Engineer: The target is the divalent-cation tolerance protein CutA from Pseudomonadota: MGYFHLKSKPIVVLTTCANTGEADEIAITLVEKKLAACVNRVDGLMSTYKWNSKIQQEHEILLIIKTTNKNFEELKKTIQDRTSYALPEIIALPIYKGSAKYIKWLYESLEDGY

The starting nanobody, numbered sequentially, is: QVQLQESGGGLVQPGGSLRLSCAASGRTEDILAMGWFRQAPGKGREFVASIKWSGGYTDYTDSVKGRFTISRDNAKNTMYLQMNNLKPEDTATYYCARNDGGKFLRDGSSYDHWGQGTQVTVSS

Folding the sequences together gives this model.
């Protein structure tokens, strides 16, 4: 068996943004460049983490990005160039399963659904 | 060892200009961003401006926007702050700060290394 049905693999990329303006600019740019088929913006995120021995809590905006692994590096650079964060969170998760028609649409939206 | 060397402070009249410099040394490949903070007597240290070392994304506190310009020269590992149309309320000790990994560039706790400060005094 091989990968004769796969050209690239669908992934979800998670990233956080400092505010809605930044989040919307990134989302629009990714879709316009065909680096993402869809970007969901989720408001109301509260992040908790430790920095310099202190617990920090900050409001952030979550982006859920549907794309393929082929696009990841250019997508990452696009986010890095537009984020106000020094070290933005950018992590990819494989889409283990999806409905066939949705996955087909995802590939078609990226100009290379094969 | 990381070192930050500030220069360019001084006494100027209102409406005048100054250019601050901050030269970074030590593990310069680790720099993600640099920033300027200031502290007036009796007040806390406040964010002034930051610049990402890759891509050049800049940010400014509202009170200096349009008057101050942050820039960098990666070949010299040096950050600059051009301060135009200076006002008496800009009087403060200005600190260079270096971020090697902290997330929020407006937050002083995100900066790993700090300079000694350079005085800027705006008075007639």
């Amino acid at each position: 068996m091989g990968y004769f049905h796969l050209k690239s693999k669908p992934i979800v990329v998670l990233t956080t943004c400092a505010n809605t303006g930044e989040a919307d600019e990134i989302a629009i740019t990714l879709v316009e460049k065909k680096l993402a088929a869809c970007v969901n913006r989720v408001d109301g995120l509260m992040s908790t983490y430790k920095w310099n021995s202190k617990i920090q809590q900050e409001h952030e905006i979550l982006l859920i990005i549907k794309t393929t692994n082929k696009n990841f590096e250019e997508l990452k650079k696009t986010i890095q160039d537009r984020t106000s964060y020094a070290l933005p969170e950018i992590i990819a998760l494989p889409i283990y399963k999806g409905s066939a028609k949705y996955i087909k649409w995802l590939y078609e939206s990226l100009e290379d659904g094969y | 060892q990381v070192q930050l060397q500030e220069s360019g402070g001084g006494l100027v009249q209102p409406g005048g200009s100054l250019r601050l410099s901050c030269a970074a040394s030590g593990r310069t490949e680790d720099i993600l961003a640099m920033g300027w903070f200031r502290q007036a007597p009796g007040k806390g240290r406040e964010f002034v401006a930051s610049i990402k070392w890759s891509g050049g994304y800049t940010d400014y506190t509202d009170s200096v926007k349009g008057r101050f310009t942050i820039s960098r020269d990666n070949a010299k590992n040096t950050m600059y702050l051009q301060m135009n149309n200076l006002k008496p309320e800009d009087t403060a000790t200005y600190y260079c700060a270096r971020n090697d990994g902290g997330k929020f560039l407006r937050d002083g706790s995100s900066y790993d290394h700090w300079g000694q400060g350079t005085q800027v005094t705006v008075s007639s």

Analyst: All structures and effects on binding here are computed, with nothing measured experimentally.

Engineer: The first trial makes G56→D/F104→H in the binder. G56 in CDR2 has no stable contact, while F104 in CDR3 rests against target Y49, E58 and Y85. What happens?

Analyst: The pair is predicted to improve binding and becomes the baseline. D56 forms a salt bridge with target K77 and a backbone hydrogen bond to the similarly charged D81. H104 stays against target Y85 and hydrogen-bonds to E58, which also gains a salt bridge from binder K103. These polar contacts probably outweigh binder S109's lost bond to target N52, though neither mutation is isolated.

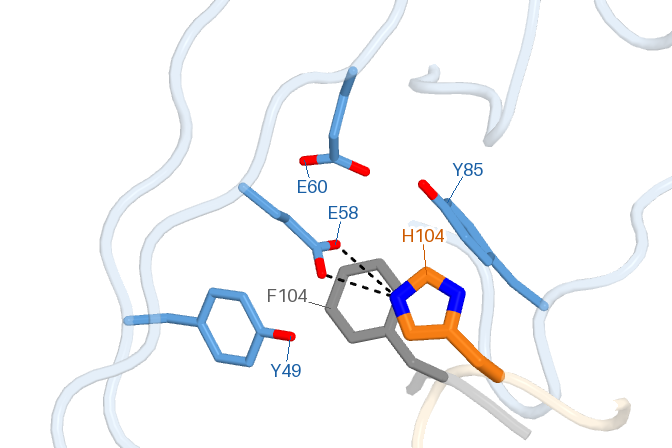
F104→H near target Y49, E58 and Y85, with the old side chain gray, the new orange and target residues blue. Throughout, dashed lines are the polar contacts of just the one model drawn; the text follows the consensus of the predictions, so the two can differ.

Engineer: What about L32→F/Y57→W? L32 in CDR1 grazes target L87, and Y57 in CDR2 lies along target D81 through S84.

Analyst: The modelled interaction gets much weaker, and no reliable pose emerges. Both side chains grow, so crowding is plausible at either site.

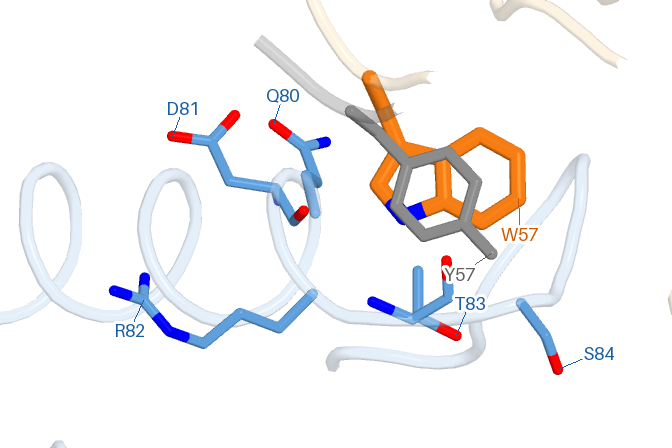
Y57→W beside target Q80 through S84.

Engineer: And K52→L/K103→R? K52 hydrogen-bonds to the target backbone at Q80, T83 and Y85. K103 forms salt bridges with target E58 and E60, leans on Y85 and pairs backbones with A86.

Analyst: This is far inferior by the score, with no dependable placement. Leucine cannot donate lysine's side-chain hydrogen bonds, a likely cost. Arginine keeps the charge but changes the shape, and its share is unknown.

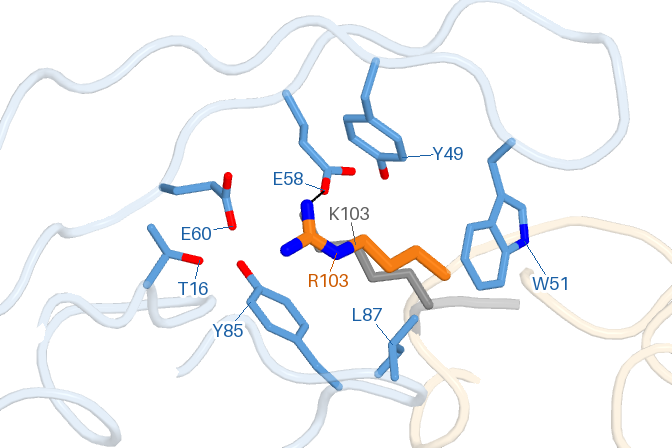
K103→R among target Y49, E58, E60 and Y85.

Engineer: How does L32→M/H104→F fare? L32 brushes target L87, while H104 bonds to target E58 and touches Y85.

Analyst: It is predicted to impair binding greatly, leaving the pose uncertain. Phenylalanine would forfeit the hydrogen bond to target E58, but the starting design accommodates it, so methionine or the combination may matter.

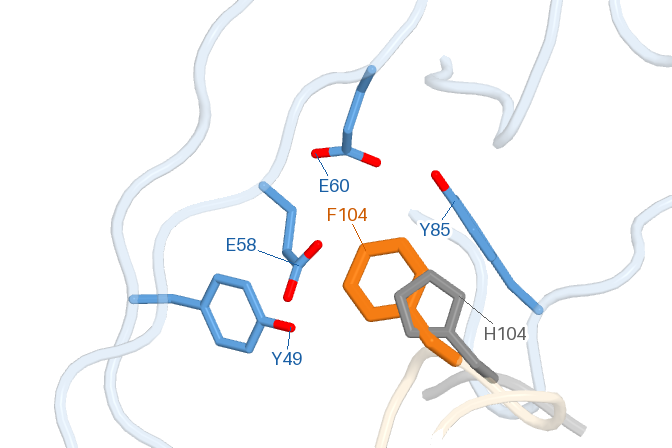
H104→F near target Y49, E58, E60 and Y85.

Engineer: Take G55→N/D56→G. G55 skims target K77 and D81, and D56 has its salt bridge and backbone bond to those residues.

Analyst: The modelled interaction gets weaker. N55 hydrogen-bonds to target D81, but G56 holds no lasting contact, and binder Y57 loses its packing against target R82, T83 and S84. The new bond apparently cannot offset those losses.

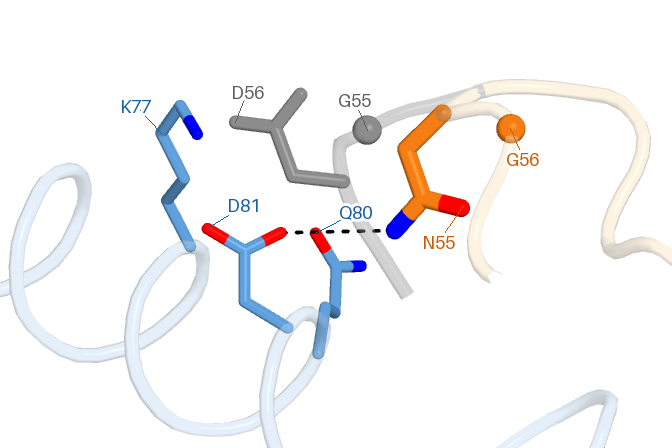
G55→N/D56→G beside target K77, Q80 and D81.

Engineer: What of K52→M/Y57→N? K52 bonds to the target backbone, and Y57 covers target D81 through S84.

Analyst: By the score it is far inferior, and the binder cannot be placed with confidence. Methionine lacks lysine's ammonium group and asparagine lacks tyrosine's broad ring, so either could be responsible.

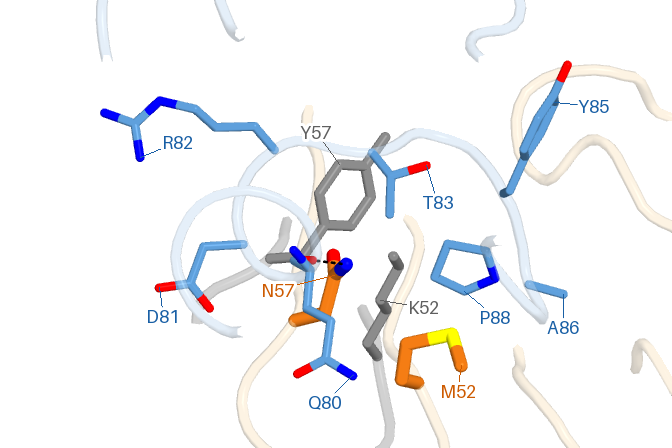
K52→M/Y57→N near target Q80 through T83 and Y85.

Engineer: Next is N99→K in CDR3, where asparagine lightly touches target A86.

Analyst: That is predicted to impair binding. K99 sits more firmly against target A86, while binder K103 trades packing against target E58 for Y49. The added lysine may disturb K103, though the contacts give no clear explanation.

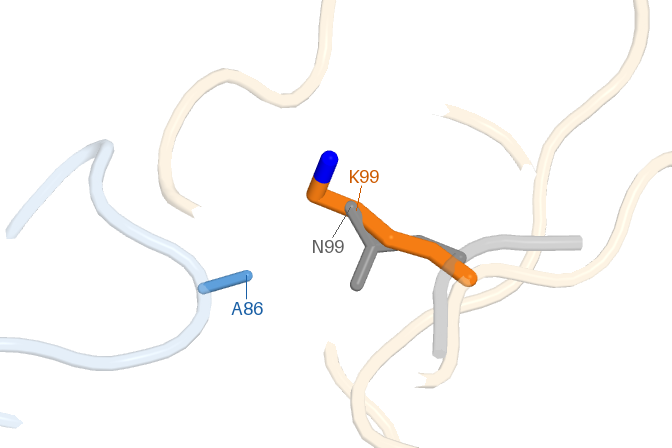
N99→K beside target A86.

Engineer: And K52→Y/D56→R? K52 bonds to the backbone of target Q80, T83 and Y85, and D56 engages target K77 and D81.

Analyst: The modelled interaction becomes far weaker, without a trustworthy pose. Tyrosine probably cannot reproduce lysine's bonding pattern, and arginine may repel target K77.

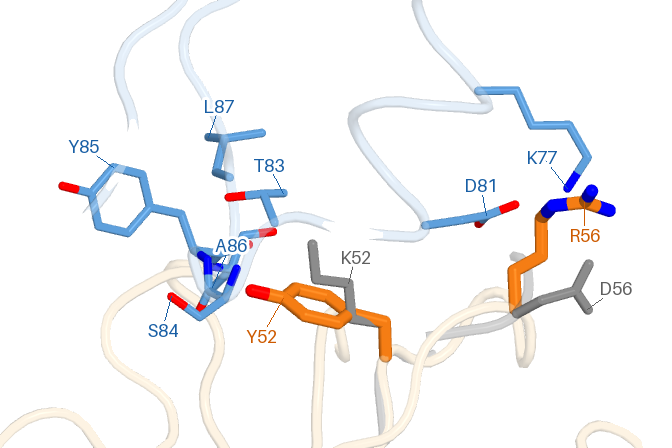
K52→Y/D56→R laid onto the baseline pose, near target K77, D81, T83 and Y85.

Engineer: How about G101→W/K103→S? G101 just reaches target W51, while K103 contacts target E58, E60, Y85 and A86.

Analyst: The pair is predicted to impair binding severely, and its geometry is unresolved. Serine cannot form the salt bridges, and replacing glycine with tryptophan may also crowd the loop.

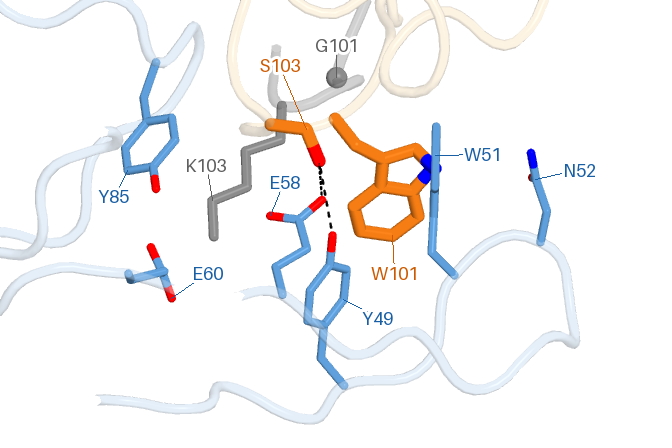
G101→W/K103→S near target W51, E58, E60 and Y85.

Engineer: Consider K103→Y/H104→K. Both original residues contact target E58 and Y85, with K103 also reaching target E60 and A86.

Analyst: It is far inferior by the score and has no convincing pose. A lysine one position along apparently fails to substitute for K103, though it could be harmful itself.

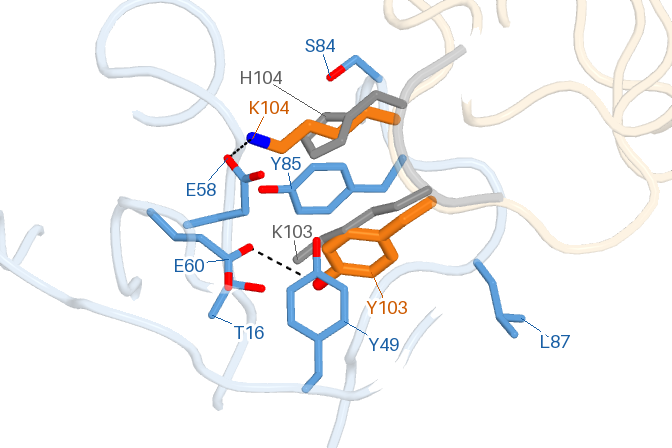
K103→Y/H104→K among target Y49, E58, E60 and Y85.

Engineer: What does D56→S/H104→P do? D56 bonds to target K77 and D81, and H104 meets target E58 and Y85.

Analyst: The modelled interaction weakens. S56 only brushes target Q80 and D81, and P104 touches target E58 without a hydrogen bond. Binder Y57 loses some packing, and binder D107 nears the like-charged target E58. These costs seem to exceed new contacts from binder L32 and K103.

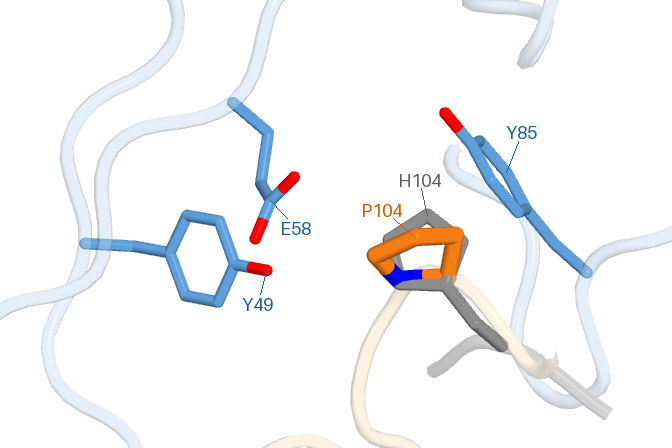
H104→P beside target Y49, E58 and Y85.

Engineer: And Y57→I alone, replacing the ring that spans target D81 through S84?

Analyst: Isoleucine is inferior by the score. It covers only target D81 and R82, and binder D56 loses its backbone bond to target D81. A shorter, branched side chain probably cannot span this surface.

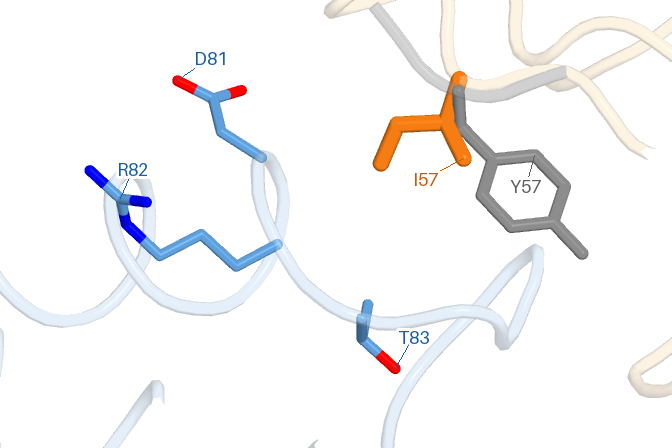
Y57→I near target D81, R82 and T83, with the old binder laid onto the new pose.

Engineer: Next comes L32→Y/H104→K. L32 grazes target L87, and H104 contacts target E58 and Y85.

Analyst: Together they are predicted to impair binding sharply, with no credible arrangement. Lysine might seem suited to target E58, but it may fit less well than histidine's ring, or tyrosine may be too bulky.

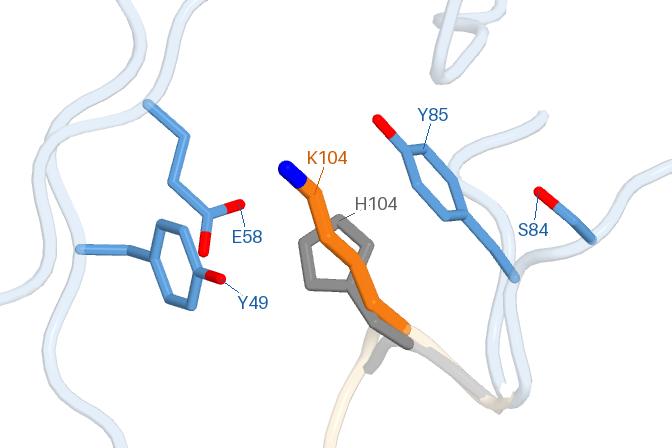
H104→K near target Y49, E58, S84 and Y85.

Engineer: What about L105→R? This CDR3 leucine rests on target A86.

Analyst: The modelled interaction gets much weaker from this mutation alone, and the pose is unreliable. A long, charged side chain probably suits alanine's small nonpolar surface poorly.

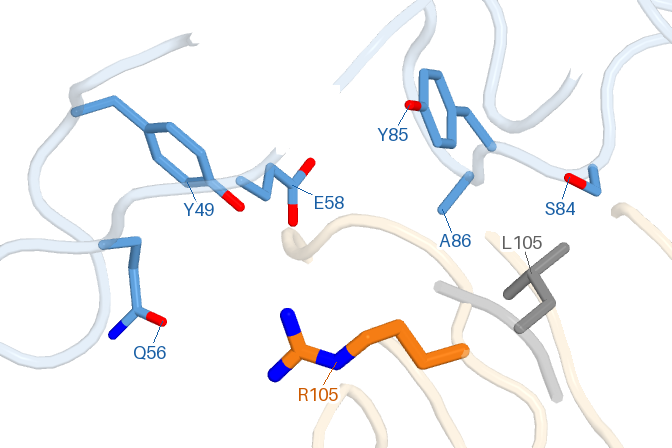
L105→R laid onto the baseline pose, near target S84, Y85 and A86.

Engineer: How does L32→V/D56→N fare? L32 brushes target L87, while D56 has a salt bridge to target K77 and a backbone bond to D81.

Analyst: It is superior by the score, so both mutations join the baseline. V32 nestles against target A86 and L87. N56 gives up the salt bridge but keeps the backbone bond, without placing a negative charge beside target D81. Better packing, reduced repulsion or both could explain it.

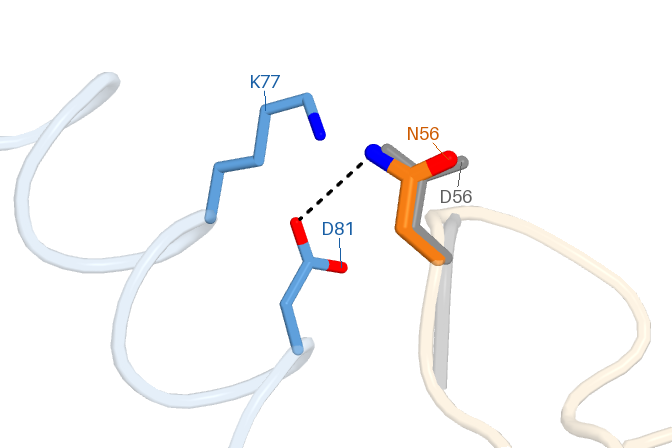
D56→N beside target K77 and D81.

Engineer: And G55→Y? The glycine now makes only faint contact with target D81.

Analyst: The modelled interaction gets stronger, and this becomes the baseline. Y55 lies against target K77, Q80 and D81 and hydrogen-bonds to Q80. The ring likely helps by covering helix surface that glycine leaves open.

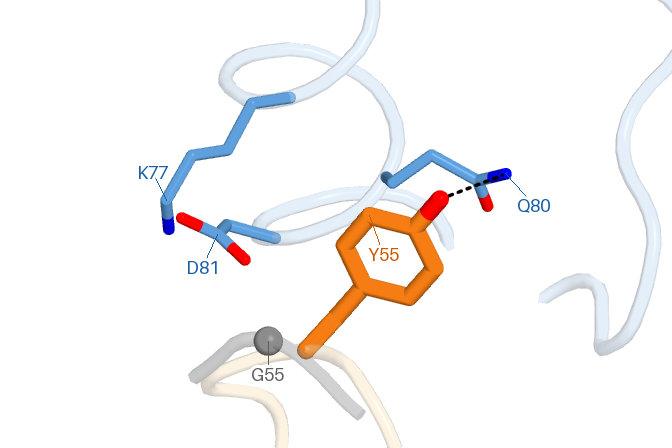
G55→Y beside target K77, Q80 and D81.

Engineer: What happens with Y57→S? The tyrosine still lies along target D81 through S84.

Analyst: It is predicted to impair binding greatly. S57 bonds to the backbone of target Q80, but the ring's packing disappears, and binder Y55 and N56 lose their hydrogen bonds. Added CDR3 contacts do not compensate, suggesting that Y57 also steadies its neighbours.

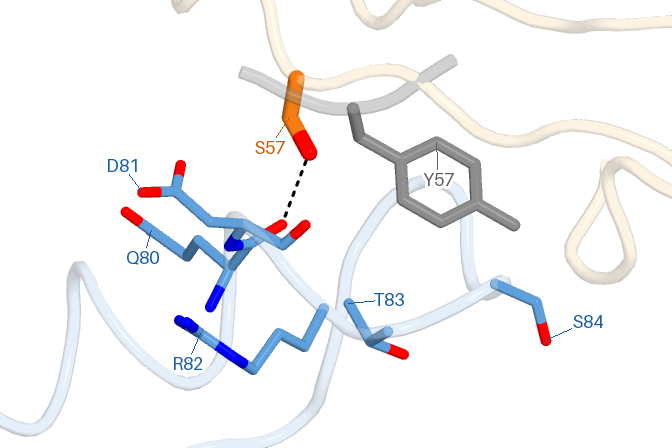
Y57→S beside target Q80 through S84.

Engineer: Which design is best overall?

Analyst: The one carrying L32→V/G55→Y/G56→N/F104→H is far superior to the start by the score and has a confidently predicted interface: QVQLQESGGGLVQPGGSLRLSCAASGRTEDIVAMGWFRQAPGKGREFVASIKWSYNYTDYTDSVKGRFTISRDNAKNTMYLQMNNLKPEDTATYYCARNDGGKHLRDGSSYDHWGQGTQVTVSS

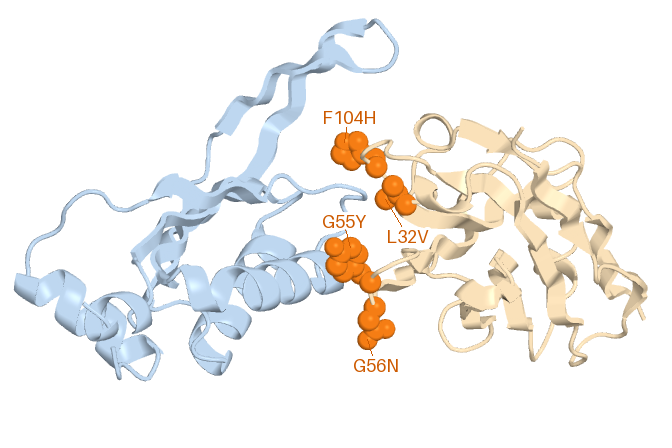
The final complex, with the target pale blue, the binder pale orange and side chains that differ from the start as orange spheres.

Engineer: What does this target want from a binder?

Analyst: The predictions favor lysine at binder position 52 to bond with the target backbone, and at 103 to meet target E58 and E60, although neither is ever mutated alone. They favor tyrosines at 55 and 57, covering the target's helix and adjoining loop from K77 to S84, and a nonpolar leucine at 105 against target A86. Paired mutations also support compact valine at 32, neutral asparagine at 56 beside target D81, and histidine at 104 to bond with target E58.

They argue against shrinking binder Y57 or placing positive charge at 99 or 105. Less certainly, they discourage replacing either interface lysine, putting an aromatic ring at 32, or putting lysine at 104.